# Fitting a helical minibinder to a SpoIIAA-like protein

A tryptophan marks one end of this site on a SpoIIAA-like protein from Paracoccaceae. From there, a mostly helical, hydrophobic surface runs across to a methionine and its neighbouring arginine. All the structures and binding effects described here were computed, and none was measured.

Target sequence: MPVTYVEDPETKTVEFTVDGHISREDYDKIVEPMQKFIDTHGKIKLVEVVKGFTGFDPTVILPGMFFDMRNIMHISHVAVVSDIAWFSPFIQAASAVSPIQMRSFTLAQIDAARRWAADPEAHQHDGPV

Starting binder, 81 residues: GLSEEEVIDELKEYLKSDKEFTKDQVKERLIYVYNIGKKIYDKLSKIAENMEDEKDKKEGYEHLDAKAIDLRYIKIAINAL

The binder began with helix 1 against target Leu62, Phe66 and Met69, and the following loop paired with Arg70. Helix 2 spanned the site from target Met69 to Trp86, while helix 3 met Ile61, Leu62, Met65 and Trp86. Each variant was made by replacing binder residues in the running best.

## 1. Glu10Asp and Ala48Gly

Glu10 in helix 1 lay against target Leu62, and Ala48 in helix 2 grazed Trp86. Our model suggested that the pair hindered recognition of the target, so the starting design stayed. Asp10 still reached Leu62, but Gly48 had no stable partner, and helix 2 lost contacts with target Ala93 and Val97. A mid-helix glycine may have loosened that segment.

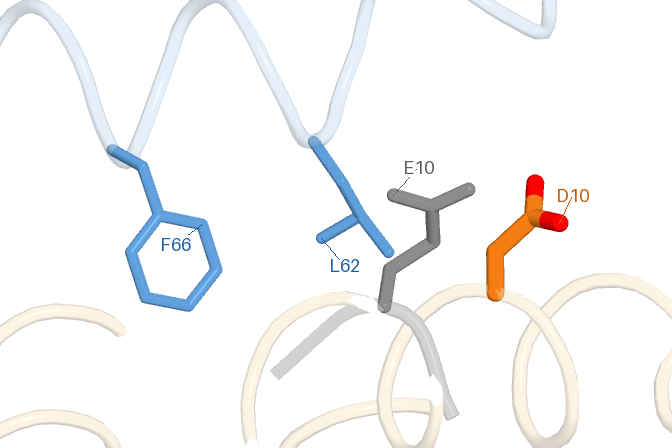
Glu10Asp beside target Leu62 and Phe66, with the old side chain gray, the new one orange and target residues blue. These views use one predicted model apiece and draw its polar contacts as dashes; some don't hold up in repeat predictions, and the text doesn't count them.

## 2. Tyr14Arg and Glu20Ile

Tyr14 in helix 1 covered target Phe66 and Met69, while loop residue Glu20 formed a salt bridge with Arg70. Under these replacements, predicted affinity went down, and neither was kept. Arg14 traded Met69 for target Pro63 and came near the like charge of target Arg24. Both salt bridges to Arg70 vanished, including that from binder Asp18, so the cost was plausibly partly electrostatic.

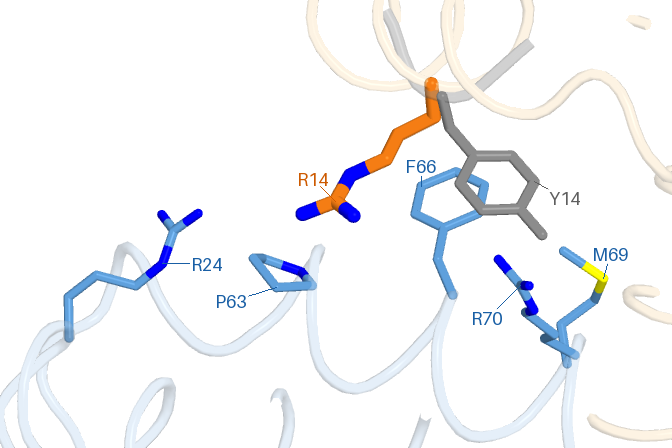
Tyr14Arg with target Arg24, Pro63, Phe66, Met69 and Arg70.

## 3. Arg29Trp and Gly60Met

Arg29 in helix 2 rested on target Met69 and hydrogen-bonded to the backbone of Met69 and Arg70. Gly60 in helix 3 just brushed target Trp86. By prediction, the pair left the binder binding far less tightly, and it was dropped. The variant could not be placed reliably on the target. Tryptophan cannot reproduce arginine's hydrogen bonding, which may explain this, although Met60 could have contributed.

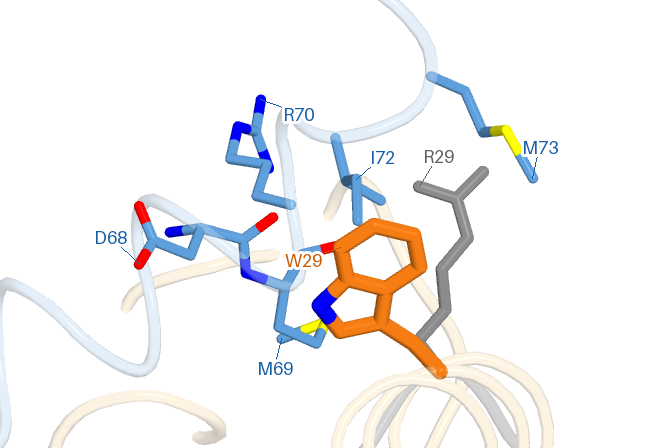
Arg29Trp laid onto the earlier pose, with target Asp68, Met69, Arg70, Ile72 and Met73.

## 4. Arg29Leu and Leu44Gln

The same backbone-binding arginine changed along with Leu44, which met target Trp86, Phe90 and Ala93 from helix 2. Computed affinity showed a steep decline from the running best, which stood. Again no dependable binding pose emerged. Leucine's side chain donates no hydrogen bonds, and the loss of Arg29, shared with the previous variant, was the likeliest cause.

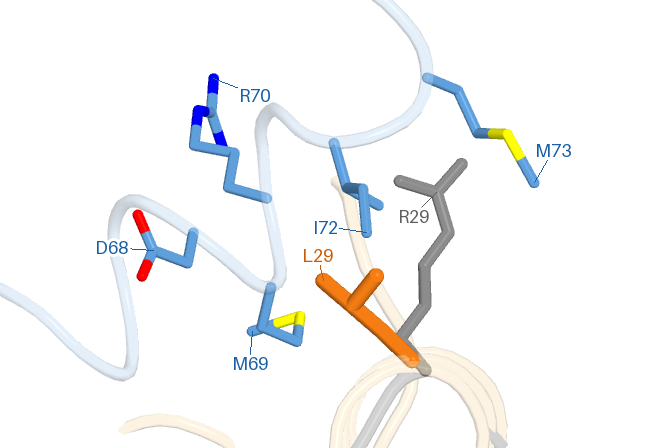
Arg29Leu laid onto the earlier pose, with target Asp68, Met69, Arg70, Ile72 and Met73.

## 5. Glu10Gly and Val33Leu

Glu10 leaned on target Leu62, and Val33 in helix 2 touched Met69. The model suggested that these replacements greatly enhanced recognition, and both entered the running best. Leu33 reached target Asp68 and Ile72 as well as Met69, while Gly10 only skimmed Leu62 and Phe66. The gain could have come from broader packing, from removing a carboxylate beside hydrophobic residues, or from both.

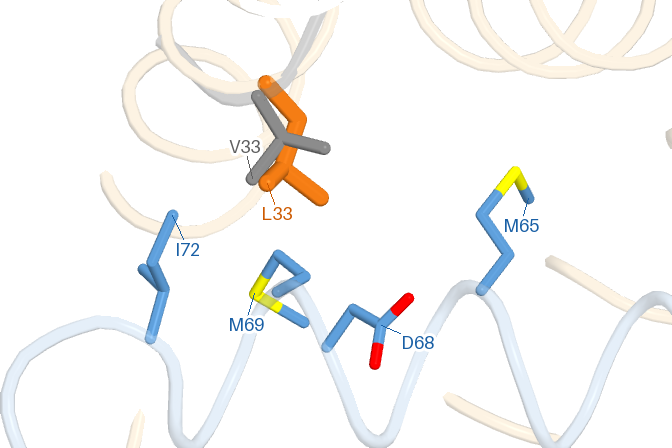
Val33Leu among target Met65, Asp68, Met69 and Ile72.

## 6. Gly1Asn and Ile69Thr

Neither the binder's terminal Gly1 nor its Ile69 in helix 3 had a lasting target contact. Under this pair, predicted affinity held steady, and the running best was unchanged. The new side chains also stayed clear of the target, presumably explaining the indifference.

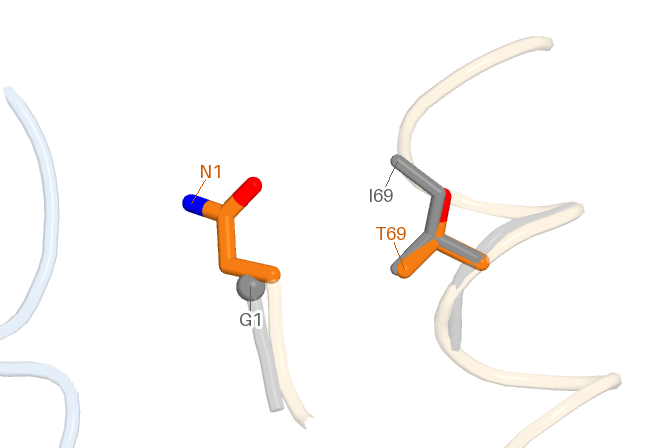
Gly1Asn and Ile69Thr, with no target residue near enough to draw.

## 7. Ile36Ala and Ile40Thr

In helix 2, Ile36 lightly touched target Ile72, Val97 and Pro99, while Ile40 sat against Phe90, Ala93, Ala94 and Val97. The variant was expected to bind much less tightly and was discarded. Ala36 met only Val97 and Thr40 only Ala93, and binder Tyr32 and Lys43 lost contacts too. Shrinking both isoleucines probably left this hydrophobic stretch underfilled.

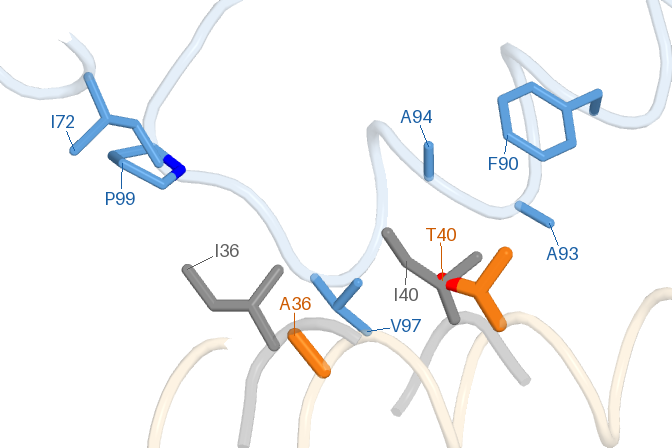
Ile40Thr and Ile36Ala facing target Ile72, Phe90, Ala93, Ala94, Val97 and Pro99.

## 8. Glu20Asp and Glu59Thr

Glu20 paired with target Arg70, and Glu59 in helix 3 lay against Trp86. Computed affinity showed no real departure from the running best, which was retained. Asp20 preserved the salt bridge and Thr59 the tryptophan contact, so shorter side chains apparently sufficed.

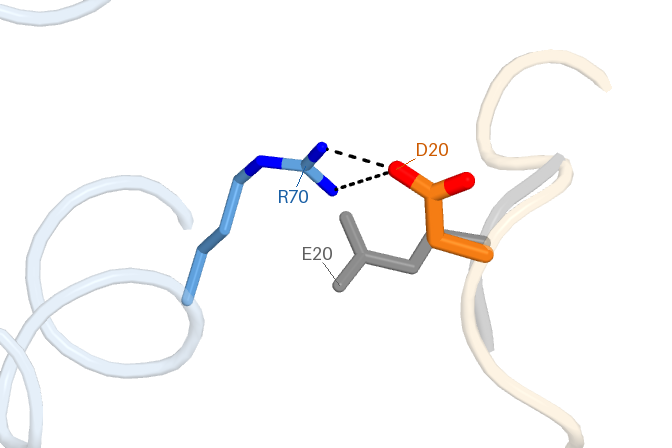
Glu20Asp beside target Arg70.

## 9. Leu11Tyr and Leu30Phe

Leu11 in helix 1 contacted target Phe66, and Leu30 in helix 2 contacted Met69. Our model suggested that the two aromatics severely hindered recognition, and neither was kept. Tyr11 held Phe66, and Phe30 spread over target Met65, Phe66 and Met69, while binder Tyr73 took over from Ile74 on Met65. Despite the added contacts, the rings may have crowded a closely fitted region.

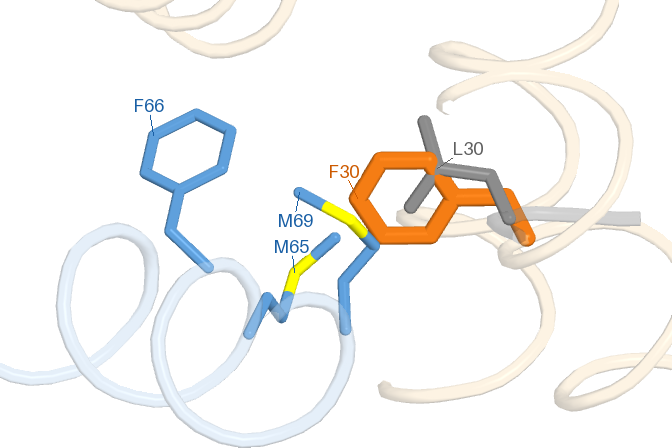
Leu30Phe against target Met65, Phe66 and Met69.

## 10. Glu20Asn and Leu44Met

Glu20 supplied a salt bridge to target Arg70, and Leu44 touched Trp86, Phe90 and Ala93. Under these replacements, modelled affinity stayed about level, and they were not carried forward. Asn20 gave up the bridge, suggesting that it was dispensable. Met44 kept only Phe90, which binder Ile47 and Met51 now also reached, perhaps in compensation.

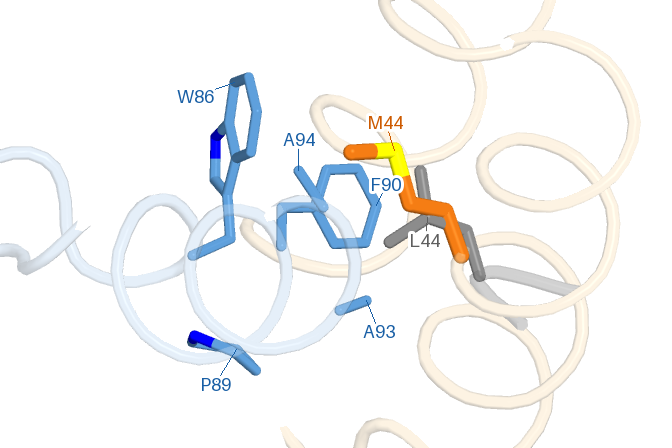
Leu44Met with target Trp86, Pro89, Phe90, Ala93 and Ala94.

## 11. Leu30Ala and Tyr73Thr

Leu30 rested on target Met69, and Tyr73 in helix 3 on Ile61. The prediction had this variant binding far less tightly, so the running best stood. Ala30 scarcely reached Met69, although Thr73 touched both Ile61 and target Met65. Lost hydrophobic bulk at either position seemed the likely cost.

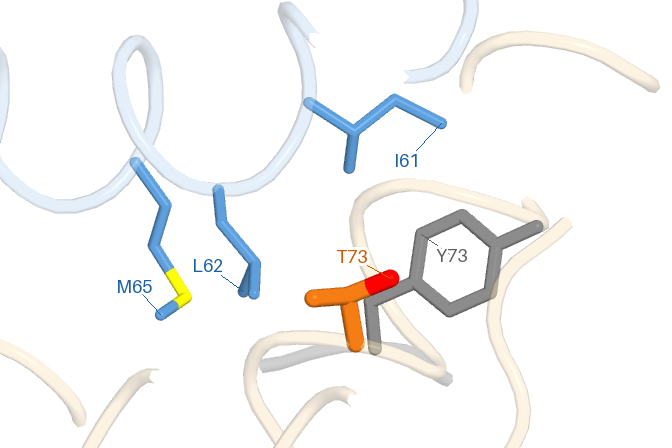
Tyr73Thr near target Ile61, Leu62 and Met65.

## 12. Gly10Ile and Val26Trp

Gly10 made glancing contact with target Leu62 and Phe66, and Val26 in helix 2 met Met69. Computed affinity fell far below that of the running best, and the pair was dropped. Ile10 settled on Leu62 and Trp26 covered target Phe66, Met69 and Arg70, but binder Leu2, Tyr14 and Leu33 each lost a partner. The extra bulk may have wedged those neighbours away.

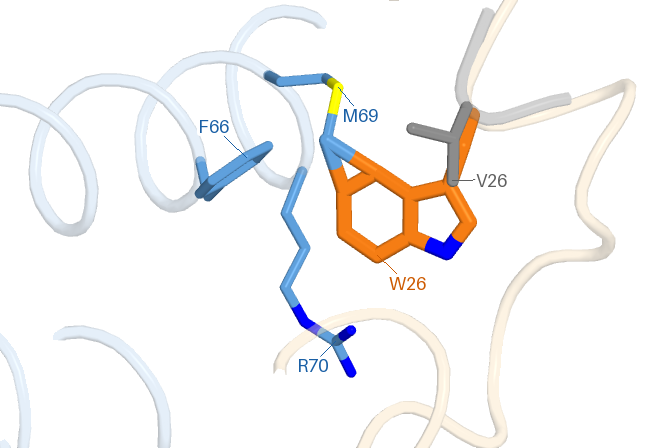
Val26Trp against target Phe66, Met69 and Arg70.

## 13. His63Phe and Ala66Met

In binder helix 3, His63 lay on target Trp86, while Ala66 had no consistent partner. The model suggested that this pair enhanced recognition, and both joined Gly10 and Leu33 in the running best. Phe63 engaged target Trp86 and Phe90, and Met66 reached Phe56 in a target loop. Nonpolar side chains suit such an aromatic patch, and either replacement might have supplied the gain.

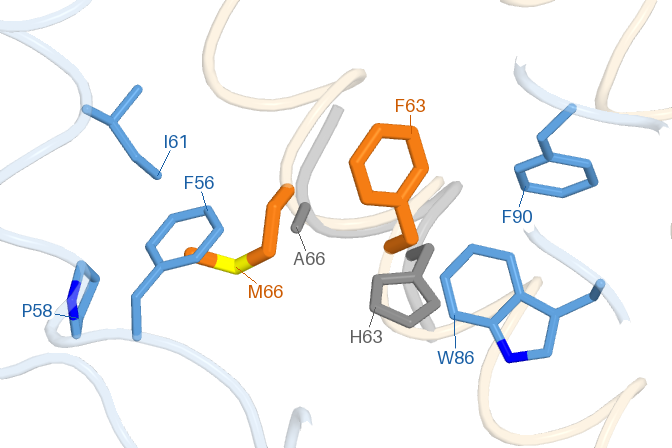
His63Phe and Ala66Met, with the old binder laid onto the new pose, near target Phe56, Pro58, Ile61, Trp86 and Phe90.

## 14. Leu44Gln and Asp70Val

Leu44 now sat on target Phe90, and binder Asp70 in helix 3 touched target Ile61. Under these replacements, predicted affinity held steady, and neither was adopted. Gln44 stayed on Phe90 and hydrogen-bonded to its backbone, while Val70 only grazed Ile61. This tolerance of glutamine, albeit in a changed background, further implicated the loss of Arg29 in variant 4.

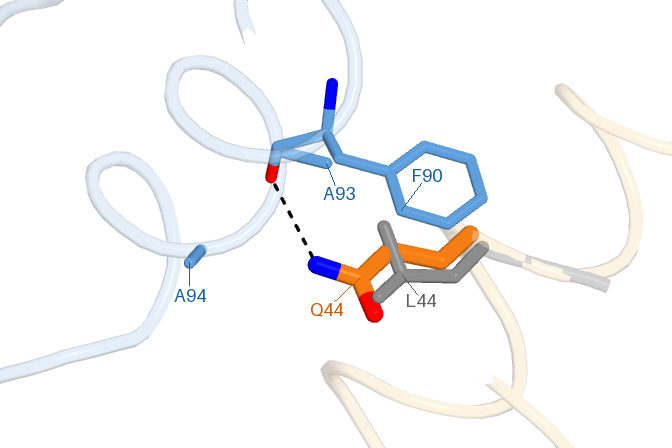
Leu44Gln beside target Phe90, Ala93 and Ala94.

## 15. Leu2Val and Glu59Tyr

Leu2, near the amino terminus, contacted target Leu62, and Glu59 now both leaned on and hydrogen-bonded to Trp86. The pair was predicted to leave the binder binding less tightly and was set aside. Val2 hardly reached Leu62, and Tyr59 touched Trp86 without the hydrogen bond. Either loss could have mattered, as could contacts lost elsewhere with target Arg70, Val97 and Pro99.

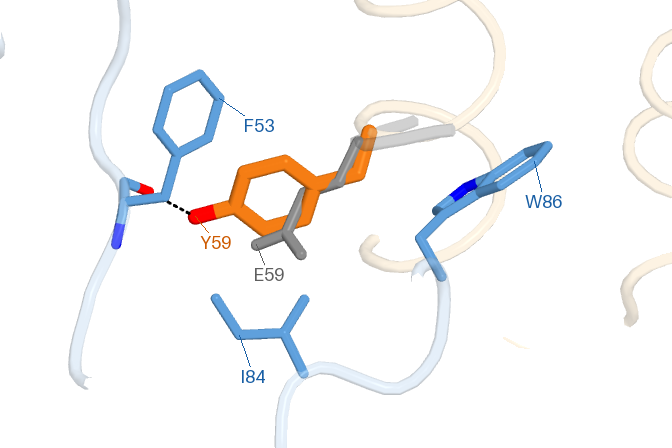
Glu59Tyr with target Phe53, Ile84 and Trp86.

## 16. Met51Phe and Tyr73Leu

Met51, in the loop after helix 2, touched target Trp86 and Phe90, while Tyr73 covered Ile61 and Leu62. Computed affinity showed a decline from the running best, which remained in place. Phe51 added target Pro89, but Leu73 merely brushed Ile61 and Met65. As in variant 11, removing the tyrosine may have hurt, though neither variant isolated it.

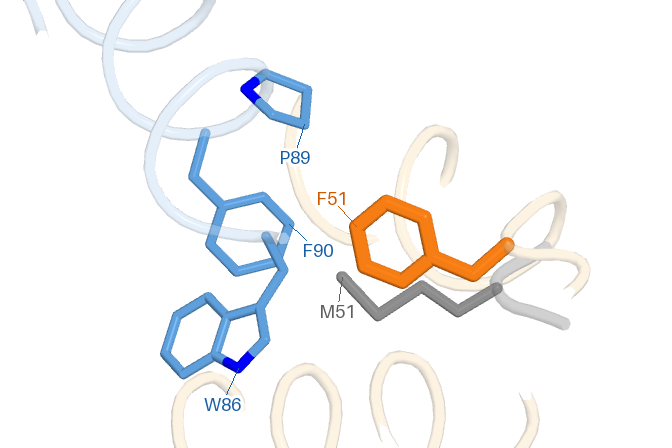
Met51Phe against target Trp86, Pro89 and Phe90.

## 17. Leu44Gln and Gly60Ala

Leu44 contacted target Phe90, and Gly60 lay at the fringe of Trp86 and Phe90. Our model suggested that the pair did not appreciably affect recognition, and it was not kept. Gln44 again bonded to the Phe90 backbone, and Ala60 nestled against both rings. There appeared to be room for a methyl group, but the added contacts brought no evident benefit.

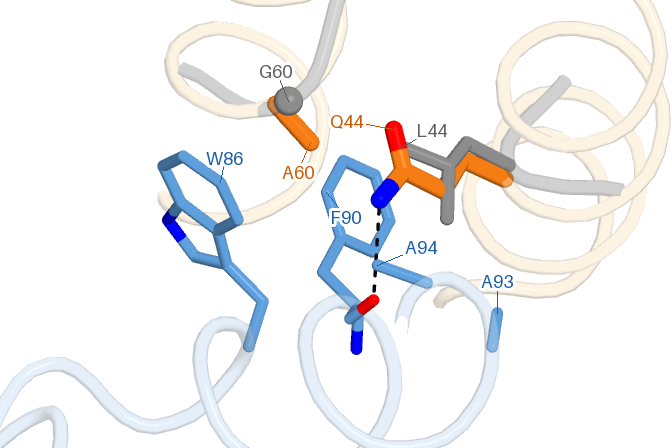
Leu44Gln and Gly60Ala with target Trp86, Phe90, Ala93 and Ala94.

## 18. Leu33Val and Asp70Asn

Leu33 spanned target Asp68, Met69 and Ile72, and binder Asp70 met target Ile61. Under these replacements, predicted affinity was essentially unchanged, and the running best stayed. Val33 retained Asp68 and Ile72, while Asn70 skimmed Ile61 and Met65. Valine's adequacy here hinted that Glu10Gly mattered in variant 5, although the background and accompanying replacement differed.

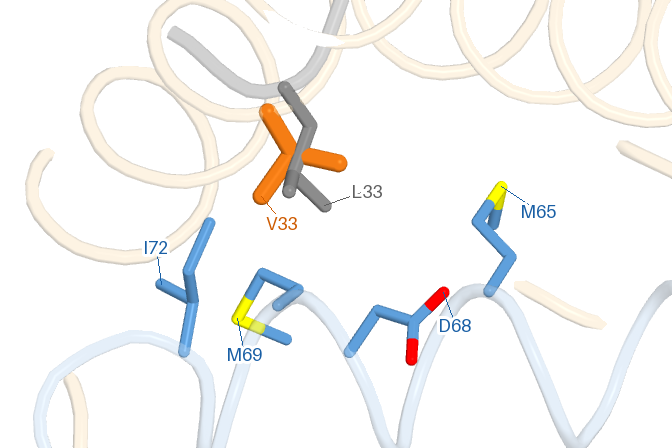
Leu33Val among target Met65, Asp68, Met69 and Ile72.

## What this target wants from a binder

The overall best was variant 13, carrying Glu10Gly, Val33Leu, His63Phe and Ala66Met. It was predicted to bind far better than the start, with a confidently modelled interface.

Final sequence: GLSEEEVIDGLKEYLKSDKEFTKDQVKERLIYLYNIGKKIYDKLSKIAENMEDEKDKKEGYEFLDMKAIDLRYIKIAINAL

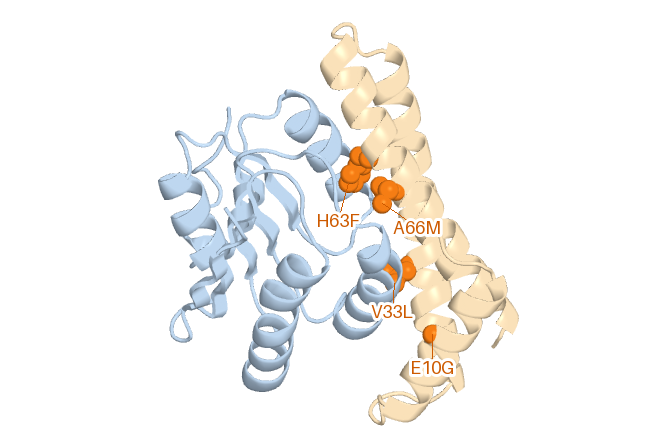
The final complex, with the target pale blue, the binder pale orange and side chains that differ from the start as orange spheres.

Because replacements came in pairs, preferences at single positions remain inferences. The predictions favored Arg29 bonded to the backbone of target Met69 and Arg70, with medium aliphatic side chains nearby: Leu11, Val26, Leu30 and leucine or valine at 33. They also favored isoleucines at 36 and 40 against target Ala94, Val97 and Pro99, tyrosines at 14 and 73, and glycine at 10. At the aromatic end, they favored binder Phe63 and Met66 against target Trp86, Phe90 and Phe56.

The predictions tolerated aspartate or asparagine at binder position 20, methionine or glutamine at 44, and valine or asparagine at 70. They disfavored variants that replaced Arg29, trimmed the hydrophobic face of helix 2, put large rings at 11, 26 or 30, or brought positive charge near target Arg24 while giving up both salt bridges to Arg70.